# A minibinder against the strands and loops of an ASCH domain

The site on this ASCH domain protein from Microbulbifer posed a mixed chemical problem. A binder had to cover nonpolar target residues such as F85 and A102 while accommodating nearby hydroxyls, charges and exposed loop backbone. All structures and binding outcomes below were predicted by computation, not measured.

Target sequence: MLIQYTPTRLLVGDGSDYQIESKLKRYDCNDRPEGKEHKSLSGKTEYTIYRLEEEYSCQTVPLSLTHTELARWREFKRSCAFGEFFTFDAYGTADTPDFPQAVQLKYKSFKEKREKDGRFIFSFTVVQVIA

Starting binder, 81 residues: SGFTVEILAPPSVDNPNAMLLRVTDKQGKVALVTVNLRENGEPAITVASKKKFSDQDVAEIKRIAREIFDEERAEVMRLLQ

Here is the predicted structure of the unmutated complex.
């Protein structure tokens, strides 16, 4: 799995593009209809325009990270927290791109867990808008 | 330029600081271009592709993306006032 993002907040380096490469333990596709929820004057929820959005729920394997690598994960979280676009390549690596996709981080989906052995697990959901 | 540019996601009232483009060169190579506004107000522009673009082409794509972003975002910011 390859993430490519441009830092917008919490710069660890010079603010150029950065790539995070990691193995995924979980990579699940969840198709979700997208539409505008509309309230009538009576307060009843009405159906709106629908489109299918693909969501991918991701969890990394446990990662042994340097201080700098951990800071880059936290930079990524903060840089993409508010609907910023970034590139996600689920099966790609830095040396061998597969299928880079433009995605957004689902609001409040990013979780950082520190294991008892000091390794980190990141869980997050990415949303691809199908044009 | 020799690029075809498609705006996949323009700046909007709901997301005024971000833009997504698809750029295709004369050979059919495709780049995804993300534009995200930094806290300091400067656009951050990423070019991602399966096939590599030259440094010169990347620079030109970023110039085009900046120009489009500034124009599209200015209209959205007017609506938000």

Each design was made from the template, meaning the best design up to that point, and compared with it. Edits always refer to the binder.

## The central strands

The first design carried R38E. In strand 3, binder R38 had rested against target T8 and hydrogen-bonded to the backbone of target G15. The edit rendered the binder far less sticky in the prediction, and no reliable bound arrangement emerged. Glutamate reverses the charge and cannot donate a hydrogen bond to a backbone carbonyl, which probably cost an anchor.

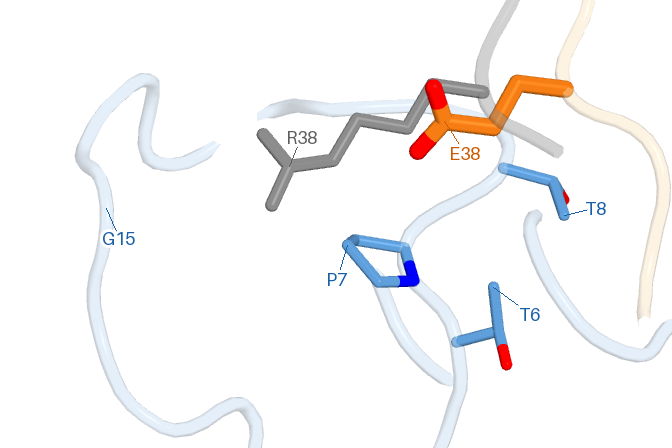
R38E beside target T6, P7, T8 and G15, with the old side chain gray, the new one orange and target residues blue. Throughout, dashed lines are the polar contacts of just the one model drawn; the text goes by what most predictions agree on, which may be fewer bonds.

L20Q replaced a strand 2 leucine that lay against target F85 and A102. The complex was predicted to form far less readily, and the binder could not be placed with confidence. A polar amide was probably a poor match for this nonpolar patch.

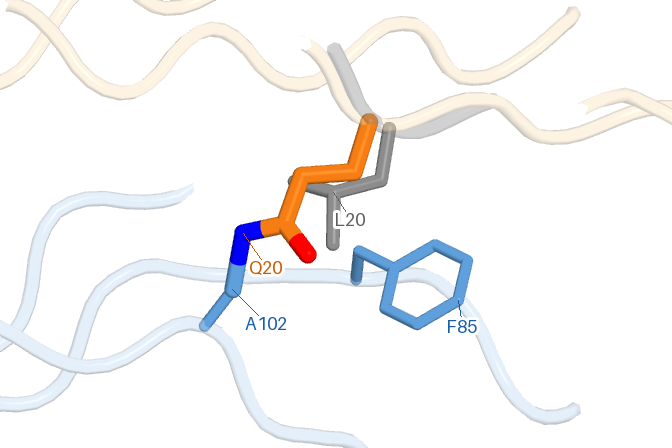
L20Q with target F85 and A102.

T46S removed a methyl group from a strand 4 threonine that touched and hydrogen-bonded to target D17. In the model, the edit left the binder better at binding, and this design became the template. S46 bonded to both target T6 and D17, the binder shifted, and its P10 met target I49. The smaller side chain may have given the hydroxyl more freedom to find partners.

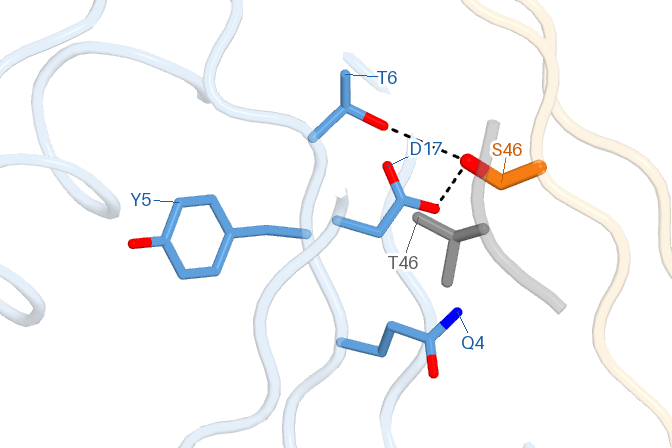
T46S among target Q4, Y5, T6 and D17.

## Around target G83 and F85, and the binder helix

N15T altered a loop asparagine that contacted target G83 and hydrogen-bonded to its backbone. Predicted binding was about unchanged, and the template was kept. Threonine only grazed target F82, G83 and Q104, suggesting that the hydrogen bond was not essential.

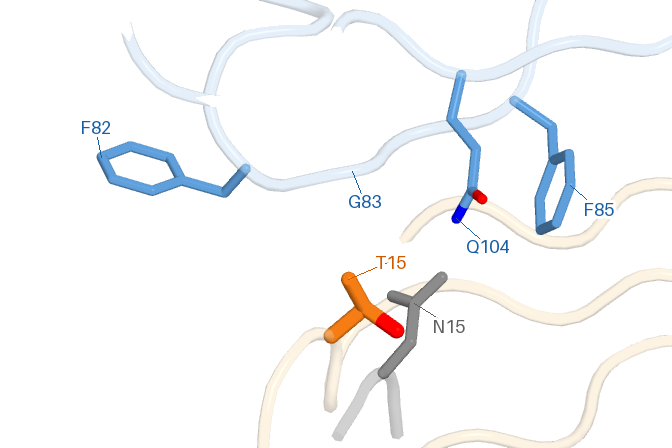
N15T near target F82, G83, F85 and Q104.

N36H changed a strand 3 residue that leaned on target E84 and hydrogen-bonded to the backbone of target F85. With this edit, the binder was expected to fall far short of the template. No dependable complex was obtained, perhaps because the bulkier ring could not reproduce the amide's bonding geometry.

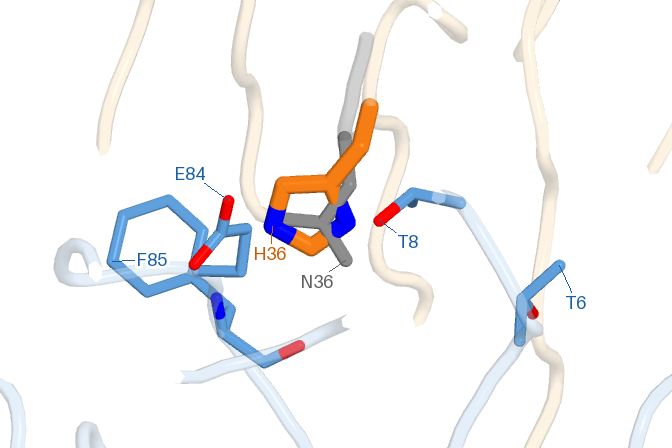
N36H with target T6, T8, E84 and F85.

R78L replaced a helix arginine that had no consistent contact with the target. The prediction amounted to a non-event for binding, and the edit was not retained. Leucine likewise found no steady partner. The contact between binder P10 and target I49 disappeared, apparently at little cost.

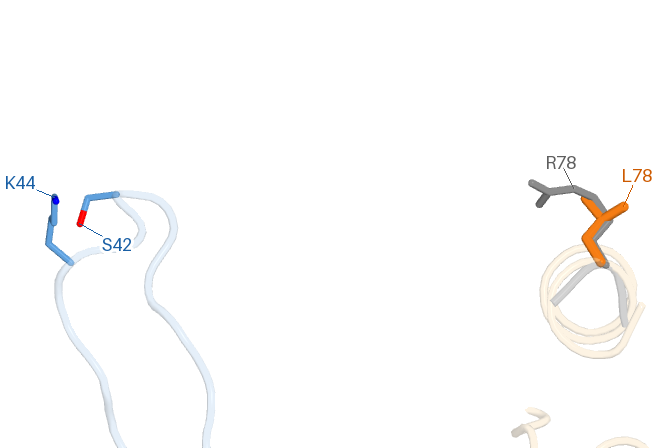
R78L with target S42 and K44.

The next design combined T34W and E72Y. Binder T34, in strand 3, had sat against target F85, while E72, in the helix, had brushed target Y47. The pair made the modelled binder less sticky and was dropped. W34 reached target F85 and A102, and Y72 still only brushed target Y47. Tryptophan may have crowded the interface, but neither edit was tested alone.

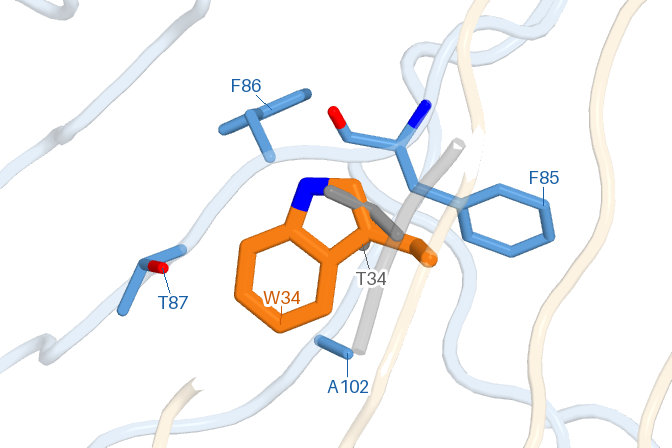
T34W beside target F85, F86, T87 and A102.

## The flanking loops and the nonpolar patch

E39D and S49W edited two loops together. Binder E39 had shared a backbone hydrogen bond with target T8 and lain against target R9, whereas S49 had no steady partner. The complex was predicted to form more readily, and both edits entered the template.

D39 kept the backbone bond and formed a salt bridge with target R9, while W49 skimmed target P97 and P100. The binder shifted: its L20 reached target V129, its T34 met target F86 and its N36 bonded to target T6, although its P10 left target I49. Both the charge pairing and the new seating could have contributed.

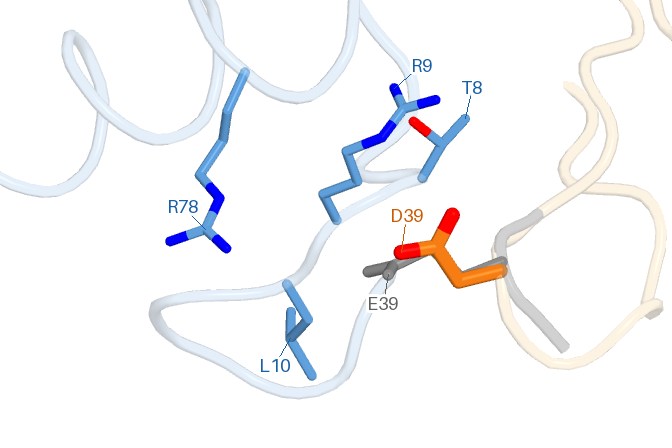
E39D with target T8, R9, L10 and R78.

L20F enlarged the leucine that now touched target F85, A102 and V129. In the model, this left the binder far worse at binding. Phenylalanine retained target F85 and A102 but lost V129. The rigid ring was probably too large for the space, despite being nonpolar.

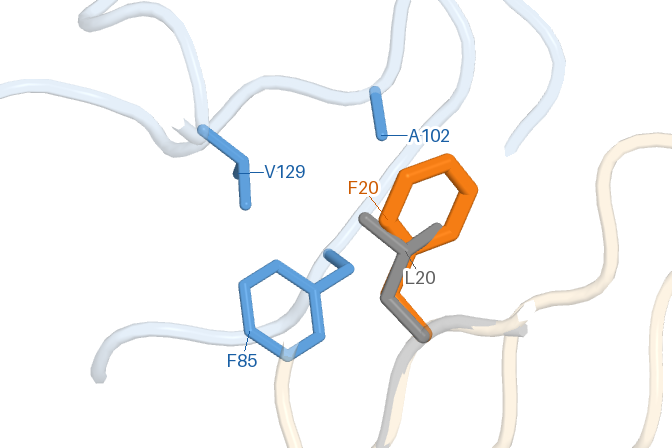
L20F against target F85, A102 and V129.

W49S restored serine in place of the tryptophan that skimmed target P97 and P100, leaving binder D39 intact. Predicted binding weakened relative to the template. Serine made no steady contact, and although some contacts appeared elsewhere, those of binder L20 with target V129, T34 with target F86 and N36 with target T6 were lost. This isolated a contribution from W49, which may have acted through the seating of the whole binder.

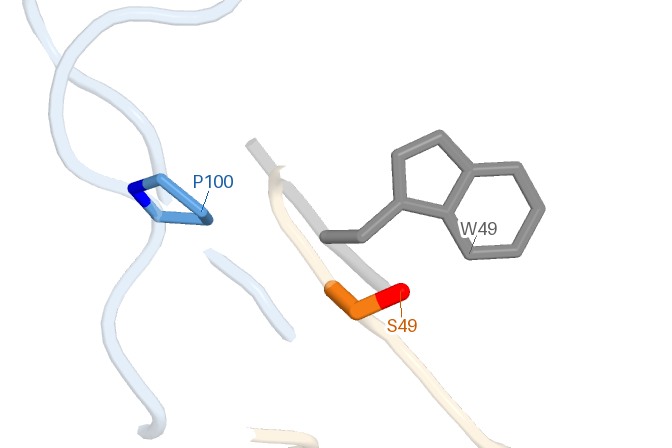
W49S near target P100.

L20A shortened the leucine lying against target F85, A102 and V129. With alanine there, the binder was expected to outbind the template, and the edit was carried forward. A20 touched only target F85, and binder K50 gained contact with target P97. Taken with glutamine and phenylalanine, this suggested that a small nonpolar residue let the surfaces settle together most easily.

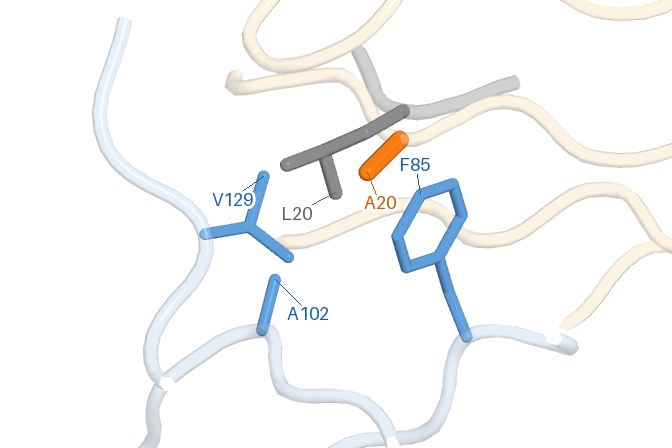
L20A against target F85, A102 and V129.

## The edges of the interface

L32D was paired with S46T. Binder L32, in strand 3, had covered target P100 and Q101, and S46 had hydrogen-bonded to target Q4 and D17. The prediction was a large loss for binding.

D32 touched target Q101 and A102 and bonded to the latter's backbone, while T46 merely grazed target Q4, T6 and T87. Binder A48 gained target P100, but the D39 salt bridge, the backbone bond from V47 to target Q4 and the K50 contact with target P97 all vanished. Partial burial of a carboxylate, the restored methyl group, or both could have been responsible.

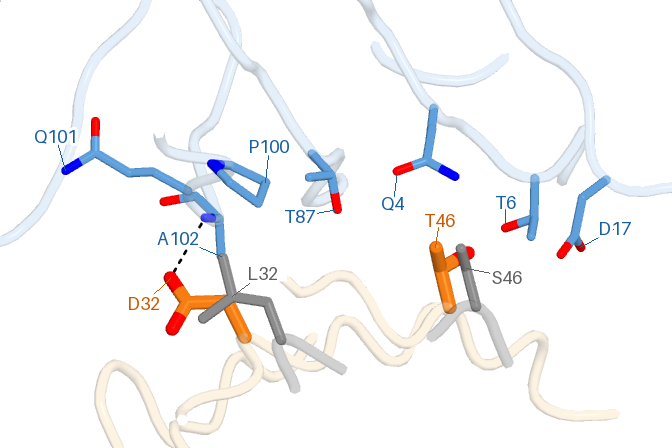
L32D and S46T with target Q4, T6, D17, T87, P100, Q101 and A102.

Another design joined N15E and L37Y. Binder N15 had bonded to the backbone of target G83, and L37, in strand 3, had scarcely reached target T8. Together the edits rendered the modelled binder far less sticky. E15 bonded to target Q104 instead, Y37 remained marginal, and binder D39 lost its salt bridge. Either the added charge or the added bulk may have disturbed the fit.

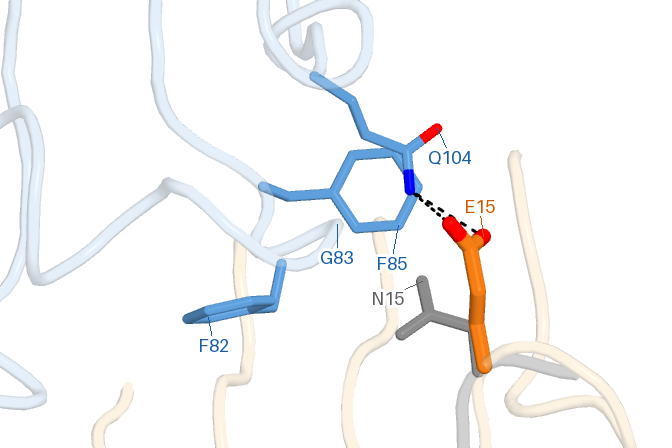
N15E near target F82, G83, F85 and Q104.

V47S changed a strand 4 valine whose backbone bonded to target Q4. The complex was predicted to form about as readily, so the template stood. The backbones of binder S47 and A48 now bonded to target D17, while other contacts lapsed, including the bond from binder R38 to target G15. Gains and losses apparently balanced.

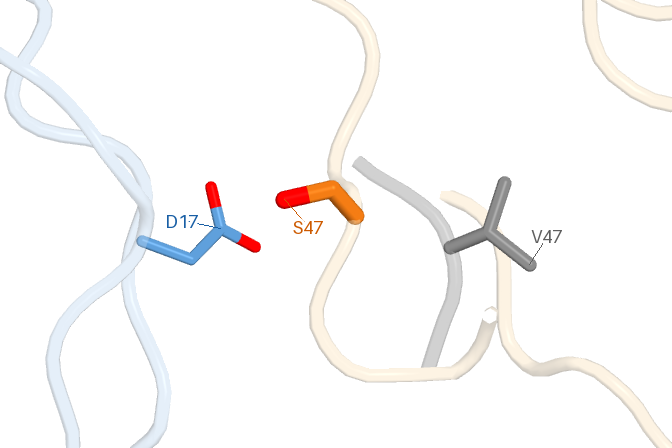
V47S near target D17, with the old binder superimposed on the new pose.

L32W and L37M replaced two strand 3 leucines, the first lying on target P100 and Q101 and the second just reaching target T8. In the model, the binder appeared no better or worse at binding, and neither edit was kept. W32 added target F99 to its contacts, while M37 stayed peripheral. This edge seemed to tolerate a large ring without rewarding it.

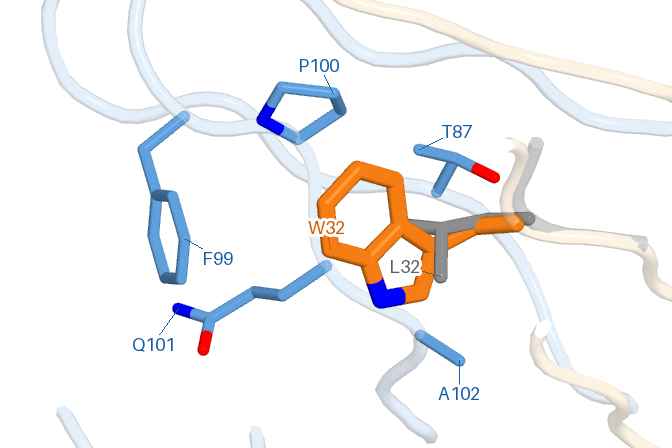
L32W beside target T87, F99, P100, Q101 and A102.

N15G removed the side chain that bonded to the backbone of target G83. With glycine included, the binder was expected to underperform the template. The position no longer made any steady contact. Because threonine had been tolerated without the hydrogen bond, added loop flexibility or the loss of even light contact seemed the likelier cause.

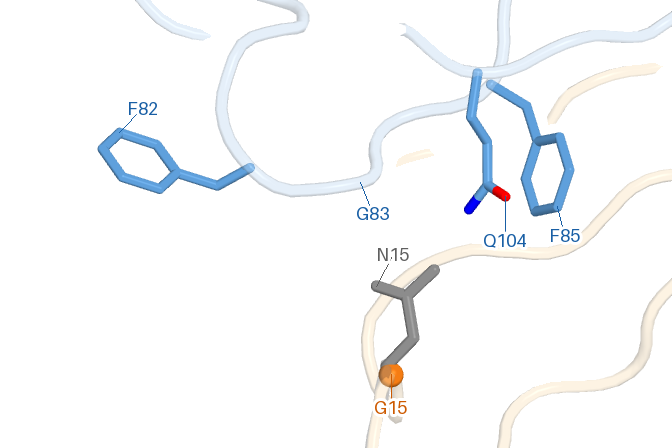
N15G near target F82, G83, F85 and Q104.

W49R exchanged the tryptophan skimming target P97 and P100 for a flexible, charged residue. The computed result was a loss for binding. Arginine grazed only target P100, and binder K50 lost target P97. As with serine, the result suggested that the aromatic ring helped position this loop, although its light contacts did not fully explain the effect.

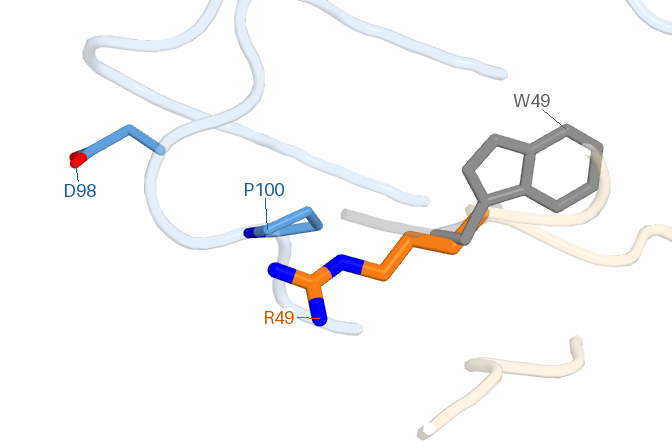
W49R near target D98 and P100.

## The whole interface

The best design overall arose from the L20A edit and also carried E39D, T46S and S49W. It was predicted to bind far better than the starting design, and its interface was modelled with confidence.

Final sequence: SGFTVEILAPPSVDNPNAMALRVTDKQGKVALVTVNLRDNGEPAISVAWKKKFSDQDVAEIKRIAREIFDEERAEVMRLLQ

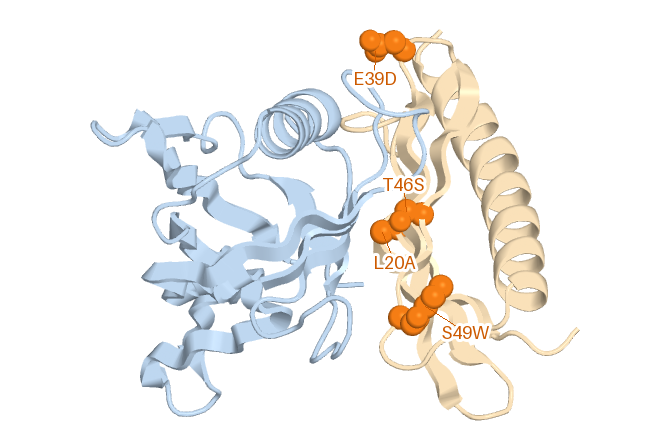
The final complex, with the target pale blue, the binder pale orange and side chains that differ from the start as orange spheres.

The predictions favored compact side chains over target F85, supplied by binder A9, A18, A20 and T34. Around this patch they favored well-placed polar groups: an amide at binder position 36 for the target F85 backbone, arginine at 38 for the target P7 and G15 backbones, and serine at 46 for target Q4 and D17. Aspartate at binder position 39 paired with target R9, although its separate benefit was not established. At the binder's edges, they favored tryptophan at 49 and accepted asparagine or threonine at 15 and a large nonpolar residue at 32.

The predictions argued against glutamine or phenylalanine at binder position 20, histidine at 36, charge reversal at 38, glycine at 15, and serine or arginine at 49. T34W with E72Y, L32D with S46T, and N15E with L37Y were also disfavored, but only as pairs was each assessed.